Side-chain requirements of a nanobody directed at a Lysobacter lysozyme inhibitor

The target is the membrane-bound lysozyme inhibitor of c-type lysozyme from Lysobacter, possibly represented here by a single domain. Its site spans strands and loops, combining aromatic and aliphatic side chains with acidic groups and accessible backbone.

Target sequence: MSTSVRLAALLSATIVLSACGAPEVPERMPFAEPGVEFEITPVDRNCTPDGAYVARVSWEVPQSMGSKIEVQVGADERKVFTRSNEAVGSEETGQWTSAGMVFVLTERDSGMVLAAKQAGPGNCGG

Starting nanobody sequence: EVQLVESGGGLVQPGGSLRLSCAASGFSLDDNAIIGWVRRAPGKGEELVARLVIRFSYTSYADSVKGRFTISADISKNTAYLQMNSLRVEDTAVYYCARRDVGLHGRVRPVAYWGQGTLVTVSS

Computed backbone of the complex, before any changes:
């Protein structure tokens, strides 16, 4: 038999300025839920002098996790790169992808993080 | 009409700091911009020292300046910045602000815009 504990409500006048809580990316990267595939692959050997490249971002999500996905980019404030209703799909970036950029695959309705990884170096053939 | 104007260069002692500004006019700094700071030291080629992908707030730095330089932008002032700390004699160069437009997907424009440069001299 478990005993219920009543929680006293504490009122705080503190303004919550950071209430748009995208879930934190797991500390261990790369991360993926079982059965999720998430890849960031250079589409060619063309890079800017600083190593920026066009990548193909591809995903495959088990049907049990839904098909409404969103790919986000960013470390501390993530922004939407693409949305899709396809459980299997891909999308090319512009020539802005570079090593170390964090890509996050989420289920759009719940906000659940399905996968996260950093882009690798471009395949810069010179 | 379309301009990038650098300012904030000058003479500074080793270990000192400077903040360079890059004011844009004739266009807005927006999510389609990638801002770079490029330097050219006497007798050397161009080196990209810092880059900012505005859409994603992503920064990257040359190894030679990592930990010492910080790139940023204030979109409301249409201005990009390079904060340079712990300056060394080898940081002496003309610093150029550059902008490249890039779309979220695919290429939008291959055109780069450059300022005229601002001289930074690090000397005791």
């Amino acid at each position: 038999m478990s005993t219920s504990v009543r929680l006293a409500a504490l009122l705080s006048a503190t303004i919550v300025l950071s209430a748009c809580g995208a879930p934190e990316v797991p500390e261990r990267m790369p991360f993926a839920e079982p059965g999720v595939e998430f890849e960031i692959t250079p589409v060619d050997r063309n890079c800017t002098p600083d190593g920026a490249y066009v990548a193909r971002v591809s995903w495959e999500v088990p049907q049990s996790m839904g098909s409404k996905i969103e790919v986000q980019v960013g470390a501390d404030e993530r922004k939407v790169f693409t949305r899709s209703n396809e459980a299997v799909g891909s999308e090319e970036t512009g020539q802005w992808t570079s090593a170390g950029m964090v890509f996050v695959l989420t289920e759009r309705d719940s906000g659940m993080v399905l996968a996260a990884k950093q882009a690798g170096p471009g395949n810069c053939g010179g | 009409e379309v301009q990038l104007v650098e300012s904030g260069g000058g003479l500074v002692q080793p270990g000192g700091s400077l903040r360079l500004s890059c004011a844009a006019s004739g266009f807005s700094l927006d999510d389609n911009a990638i801002i770079g700071w490029v330097r050219r030291a006497p007798g050397k080629g161009e080196e990209l020292v810092a880059r900012l992908v505005i859409r994603f707030s992503y920064t990257s730095y040359a190894d030679s300046v990592k930990g010492r330089f910080t790139i940023s932008a204030d979109i409301s002032k249409n201005t990009a910045y390079l904060q340079m700390n712990s300056l060394r004699v080898e940081d002496t160069a003309v610093y150029y602000c550059a902008r490249r437009d890039v779309g979220l997907h695919g290429r939008v424009r291959p055109v780069a815009y450059w300022g005229q440069g601002t001289l930074v001299t690090v000397s005791s």

Residues are numbered sequentially along each chain, not by an antibody scheme. In the starting complex, target Trp96 meets all three of the nanobody's complementarity-determining regions (CDRs). CDR2 also reaches target Asp50, Lys79 and Met101, while CDR3 lies against target Phe81 and follows the stretch from Glu91 to Trp96. All structures and binding effects described here are computed, not measured. Each design adds one nanobody mutation to the running best, initially the starting sequence, and is compared with it.

1. His105 to Arg, in CDR3, is predicted to be about neutral and is not retained. Histidine rests against target Phe81 and Glu91, hydrogen bonding to Glu91 and the Glu92 backbone. Arginine instead forms a salt bridge with target Glu91 and hydrogen bonds to Thr82 and the Phe81 backbone, apparently an even exchange of polar contacts.

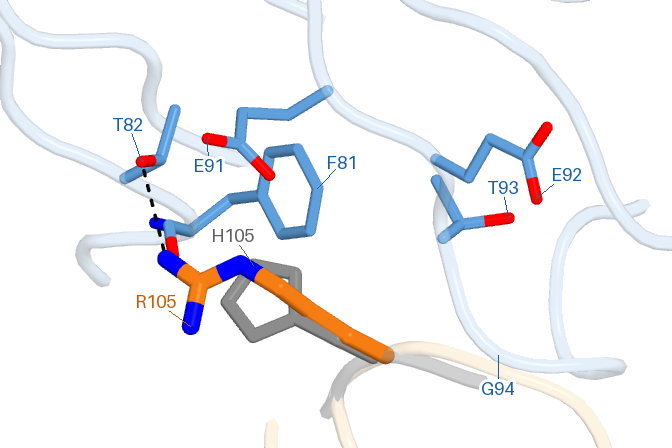
His105 to Arg, with the old side chain gray, the new one orange, and target residues including Phe81, Thr82 and Glu91 blue. These views use one predicted model apiece and draw its polar contacts as dashes; a bond that most other predictions lack is treated as absent in the text.

2. Gly103 to Thr, in CDR3, is computed to be strongly favorable and becomes the running best. Both residues hydrogen bond to target Trp96 through their backbone, so the contacts do not explain the gain. Threonine may restrict a flexible loop to a shape that suits the site.

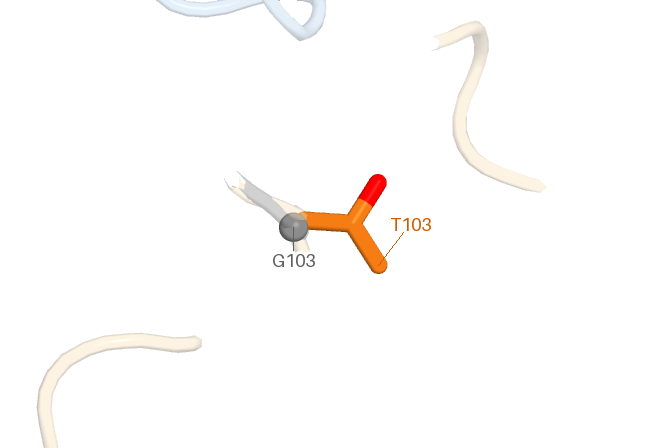
Gly103 to Thr, with no target residue close enough to be drawn.

3. With Tyr58 changed to Leu in CDR2, the nanobody is predicted to bind far worse. Leucine keeps the contact with target Met101 but loses tyrosine's hydrogen bond to the Ala99 backbone. Its smaller, branched side chain may also cover this surface less well than a flat ring.

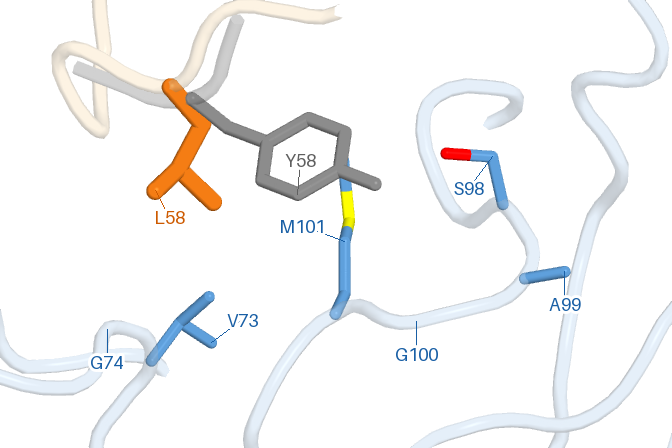
Tyr58 to Leu beside target Ser98, Ala99, Gly100 and Met101.

4. Gly106 to Thr, in CDR3, has a large negative predicted effect. Glycine forms a main-chain hydrogen bond with the backbone of target Thr93, whereas the threonine design cannot be placed reliably. A branched side chain may hinder the conformation that this pairing requires.

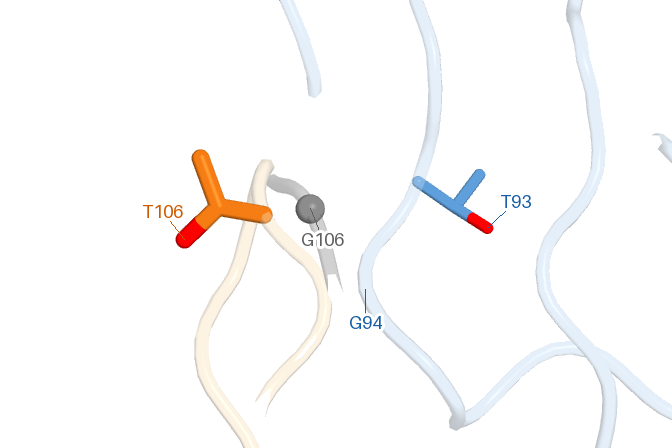
Gly106 to Thr near target Thr93 and Gly94.

5. Gly106 to Asp is computed to be highly unfavorable. Aspartate only grazes target Thr93 and Gly94, and the backbone pairing disappears. A new hydrogen bond from nanobody His105 to the target Phe81 backbone does not compensate, suggesting that glycine's close approach or conformational freedom matters.

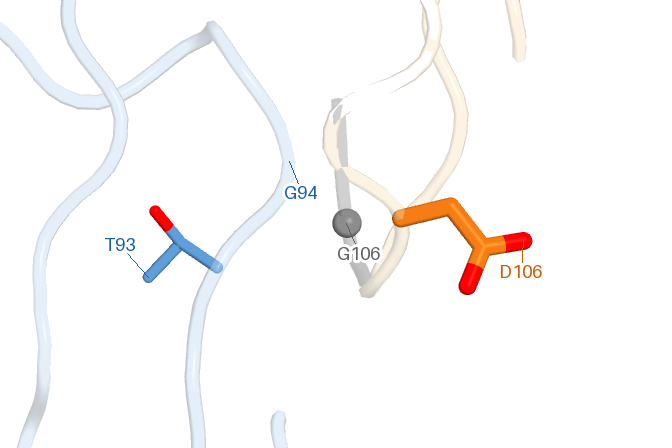
Gly106 to Asp near target Thr93 and Gly94.

6. For His105 to Met, the predicted effect is strongly negative. No dependable binding arrangement emerges to replace histidine's contacts with target Phe81, Glu91 and Glu92. Unlike histidine and arginine, methionine has no side-chain hydrogen bond donor, a plausible disadvantage beside a carboxylate.

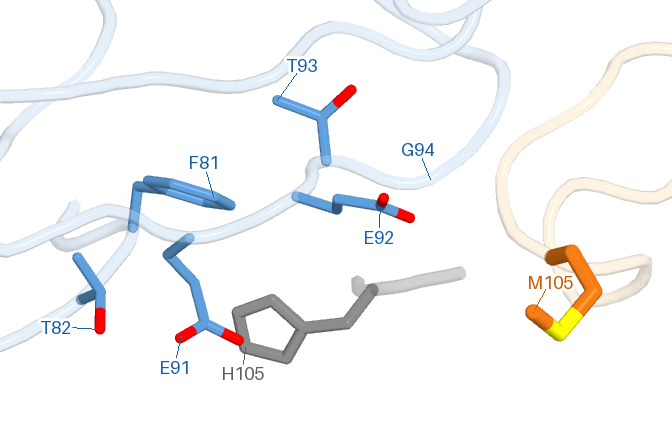
His105 to Met, overlaid on the earlier design's pose, with target Phe81, Glu91 and Glu92.

7. The design carrying Leu104 to Phe, in CDR3, is predicted to bind much worse. Leucine sits against target Phe81 while its backbone hydrogen bonds to Gly94 and Trp96. The variant's placement is uncertain, but a larger, rigid ring may not fit where the backbone must approach so closely.

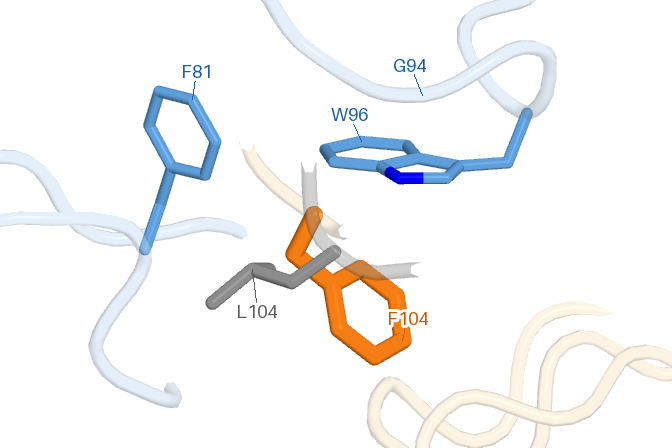
Leu104 to Phe with target Phe81, Gly94 and Trp96.

8. Arg51 to Val, in CDR2, is computed to be very unfavorable. Arginine lies against target Asp50, forms a salt bridge with it and hydrogen bonds to Ser98. The valine design yields no reliable complex, probably because a short, nonpolar side chain offers neither the charge nor the reach.

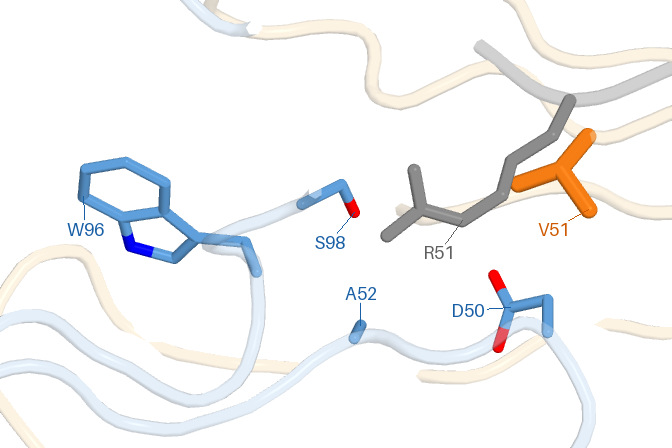
Arg51 to Val with target Asp50, Ala52, Trp96 and Ser98.

9. Leu104 to Glu has a strongly negative predicted effect. The model does not settle on a trustworthy orientation, so the new contacts are unknown. Holding the original arrangement would put a carboxylate in leucine's place against target Phe81, where shedding water is likely to be costly.

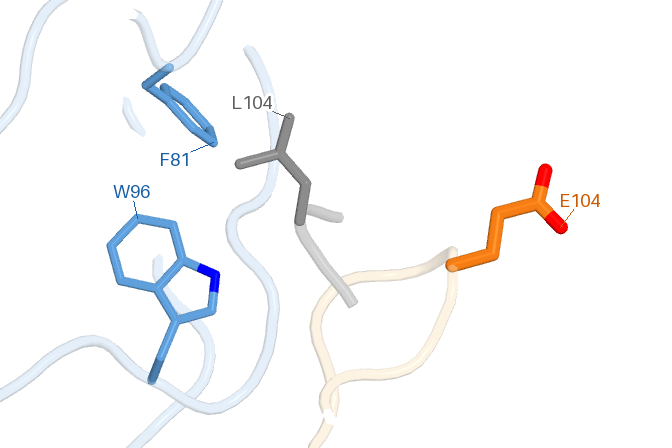
Leu104 to Glu, overlaid on the earlier design's pose, with target Phe81 and Trp96.

10. His105 to Leu gives a design predicted to bind far worse. Its position on the target is unresolved, but leucine cannot reproduce histidine's hydrogen bonds to target Glu91 and Glu92. Together with the methionine and arginine results, this suggests that hydrophobic bulk cannot substitute for a polar donor here.

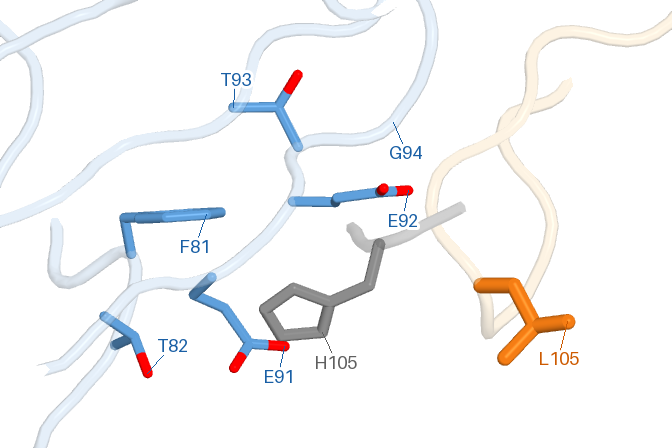
His105 to Leu, overlaid on the earlier design's pose, with target Phe81, Glu91 and Glu92.

11. Thr103 to Tyr is computed to be unfavorable, so threonine stays. The backbone hydrogen bond to target Trp96 persists and the ring adds no contact, leaving the decline unexplained. Threonine's compact, branched shape may simply support the loop better.

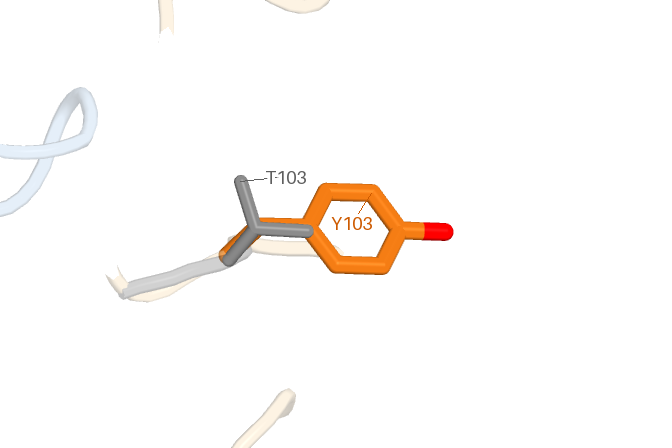
Thr103 to Tyr, with no target residue near enough to appear.

12. For Tyr58 to Phe, the predicted effect is positive, and the mutation joins Thr103 in the running best. Removing the hydroxyl sacrifices the hydrogen bond to the target Ala99 backbone, but the ring now contacts Ser98 and Gly100 as well as Met101. Nanobody Val53 also gains contact with target Met101. Since leucine lacks the hydroxyl too, its poor result probably reflects loss of the aromatic ring.

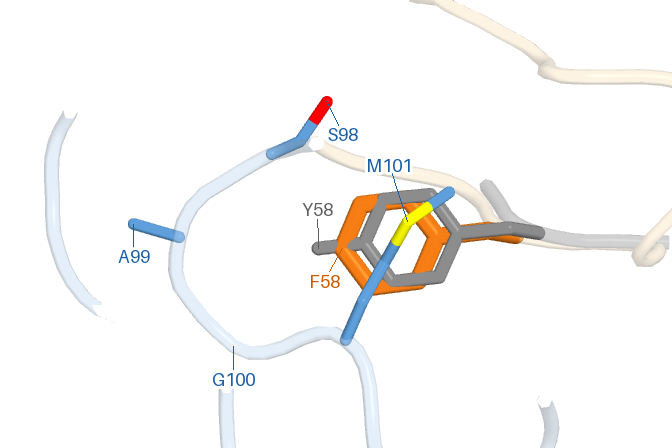
Tyr58 to Phe beside target Ser98, Ala99, Gly100 and Met101.

13. With Arg55 changed to Ile in CDR2, the design is predicted to bind worse. Either residue hydrogen bonds through its backbone to target Lys79, so direct contacts offer no explanation. Arginine may be better suited to solvent exposure or to the local loop shape.

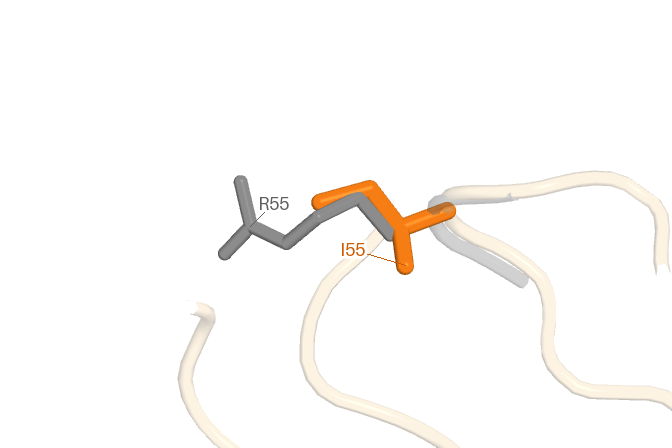
Arg55 to Ile, with no target residue within drawing distance.

14. Arg107 to Asn, in CDR3, has a negative predicted effect. In the running best, arginine leans on target Val54, forms a salt bridge with Asp44 and hydrogen bonds to Gln95. The shorter, neutral asparagine keeps only the Val54 contact, which suggests that reach and charge contribute.

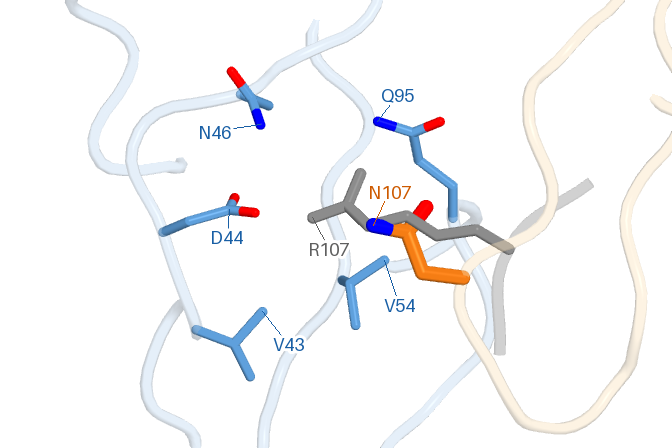
Arg107 to Asn with target Asp44, Val54 and Gln95.

15. Val102 to Asn, in CDR3, is computed to be strongly unfavorable. Both side chains touch target Trp96, so no lost contact accounts for the difference. The likely cause is chemical: valine offers the indole a nonpolar surface, whereas an amide may be partly buried without a hydrogen bond partner.

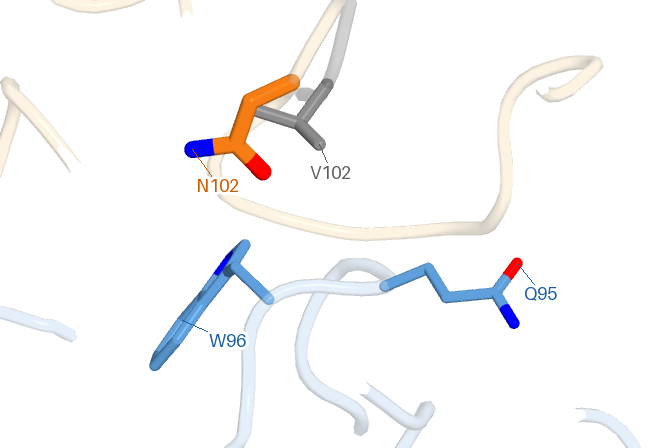
Val102 to Asn beside target Gln95 and Trp96.

16. Gly106 to Tyr produces a design predicted to bind much worse. Tyrosine preserves the backbone pairing with target Thr93 and adds contact with Val54, but nanobody Arg100 loses its hydrogen bond to target Thr48. Since threonine, aspartate and tyrosine all fare poorly, a side chain here may strain the wider CDR3 arrangement even when the local pairing survives.

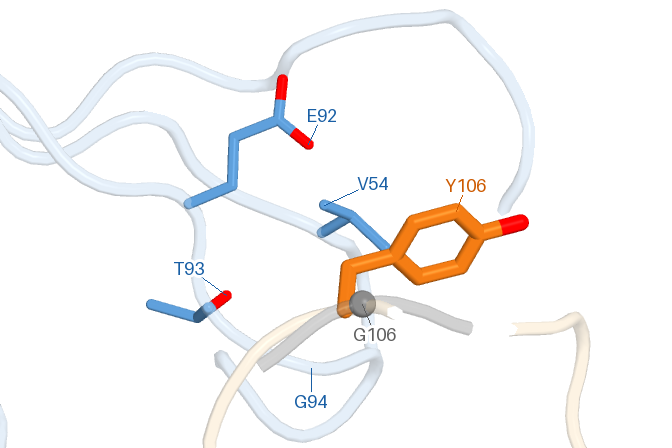
Gly106 to Tyr with target Val54, Glu92, Thr93 and Gly94.

17. Ile34 to Leu, in CDR1, has a large negative predicted effect. Isoleucine packs against target Trp96, while leucine merely brushes it and nearby Asp50, Ala52 and Gln95. Nanobody Phe56 gains contact with target Met101, but nanobody Arg100 loses its hydrogen bonds to target Thr48 and the Gln95 backbone. Moving a side-chain branch thus appears enough to disturb a neighboring loop.

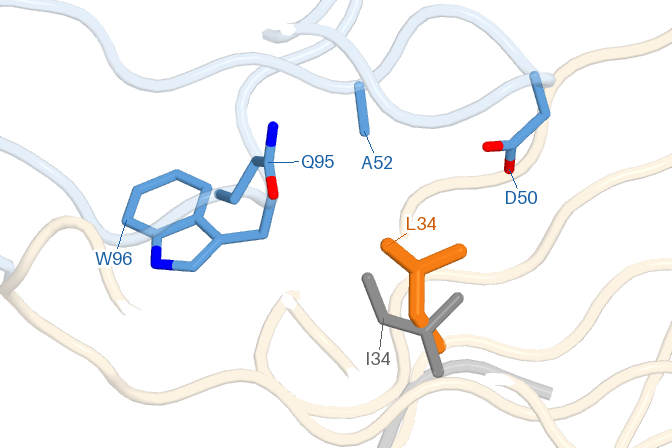
Ile34 to Leu with target Asp50, Ala52, Gln95 and Trp96.

18. Leu104 to Asp is computed to be highly unfavorable. Leucine's packing against target Phe81 and Trp96 and its backbone bonds to Gly94 and Trp96 give way to backbone pairing with Gln95. Elsewhere, nanobody Val53 shifts from target Met101 to Trp96, nanobody Leu48 meets target Pro49, and nanobody Ser60 hydrogen bonds to target Asp50. Nanobody Phe58 loses contact with target Gly100, and nanobody Arg100 loses its hydrogen bond to target Thr48. This rearrangement suggests, as with glutamate, that the aromatic patch accommodates a carboxylate poorly.

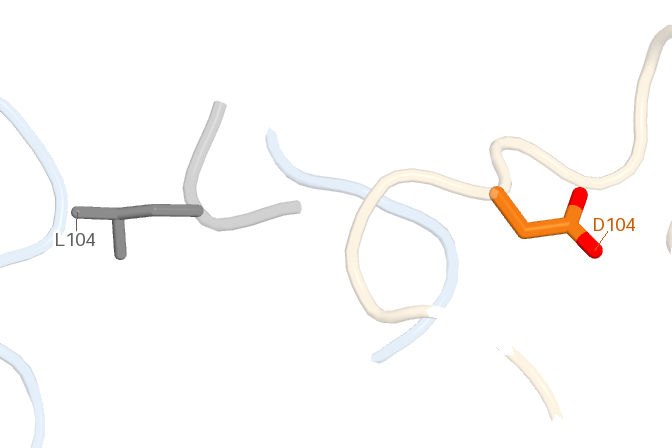
Leu104 to Asp, with the old binder overlaid on the new pose and no target residue close enough to be drawn.

The best design overall is design 12, which combines Gly103 to Thr with Tyr58 to Phe. It is predicted to bind far better than the starting nanobody, and its interface is modelled with confidence.

Final nanobody sequence: EVQLVESGGGLVQPGGSLRLSCAASGFSLDDNAIIGWVRRAPGKGEELVARLVIRFSFTSYADSVKGRFTISADISKNTAYLQMNSLRVEDTAVYYCARRDVTLHGRVRPVAYWGQGTLVTVSS

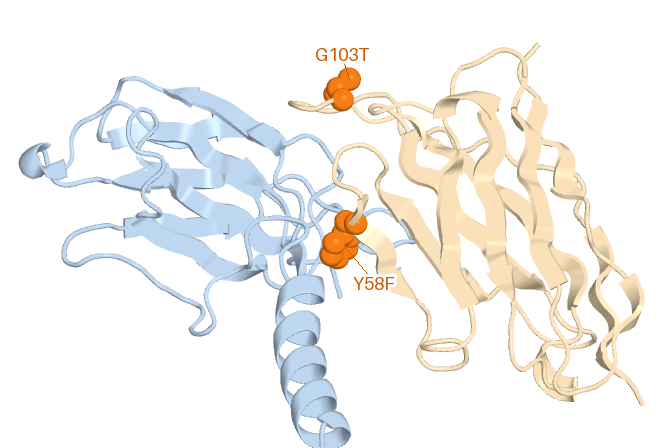
The final complex, with the target pale blue, the nanobody pale orange and the mutated side chains Thr103 and Phe58 as orange spheres.

The predictions favor a binder that covers target Trp96 and Phe81 with closely fitted aliphatic side chains, supplied here by Ile34, Val102 and Leu104. Nanobody Phe56 also contacts target Trp96, although its contribution is untested. Beside target Met101, the preferred residue at nanobody position 58 is aromatic, with phenylalanine ahead of tyrosine. Where CDR3 binds through its backbone, the predictions favor threonine at 103 and glycine at 106, probably for reasons of loop shape.

Around this core, they favor cationic or hydrogen-bond-donating partners for the target's acids: nanobody Arg51 for target Asp50, nanobody Arg107 for target Asp44, and histidine or arginine at 105 for target Glu91. Arginine is also preferred to isoleucine at 55. The nanobody changes to avoid, on these predictions, are acidic or bulkier residues at 104, a polar amide at 102, leucine at 34 or 58, nonpolar residues at 105, a side chain at 106, and short, neutral replacements for the salt-bridging arginines.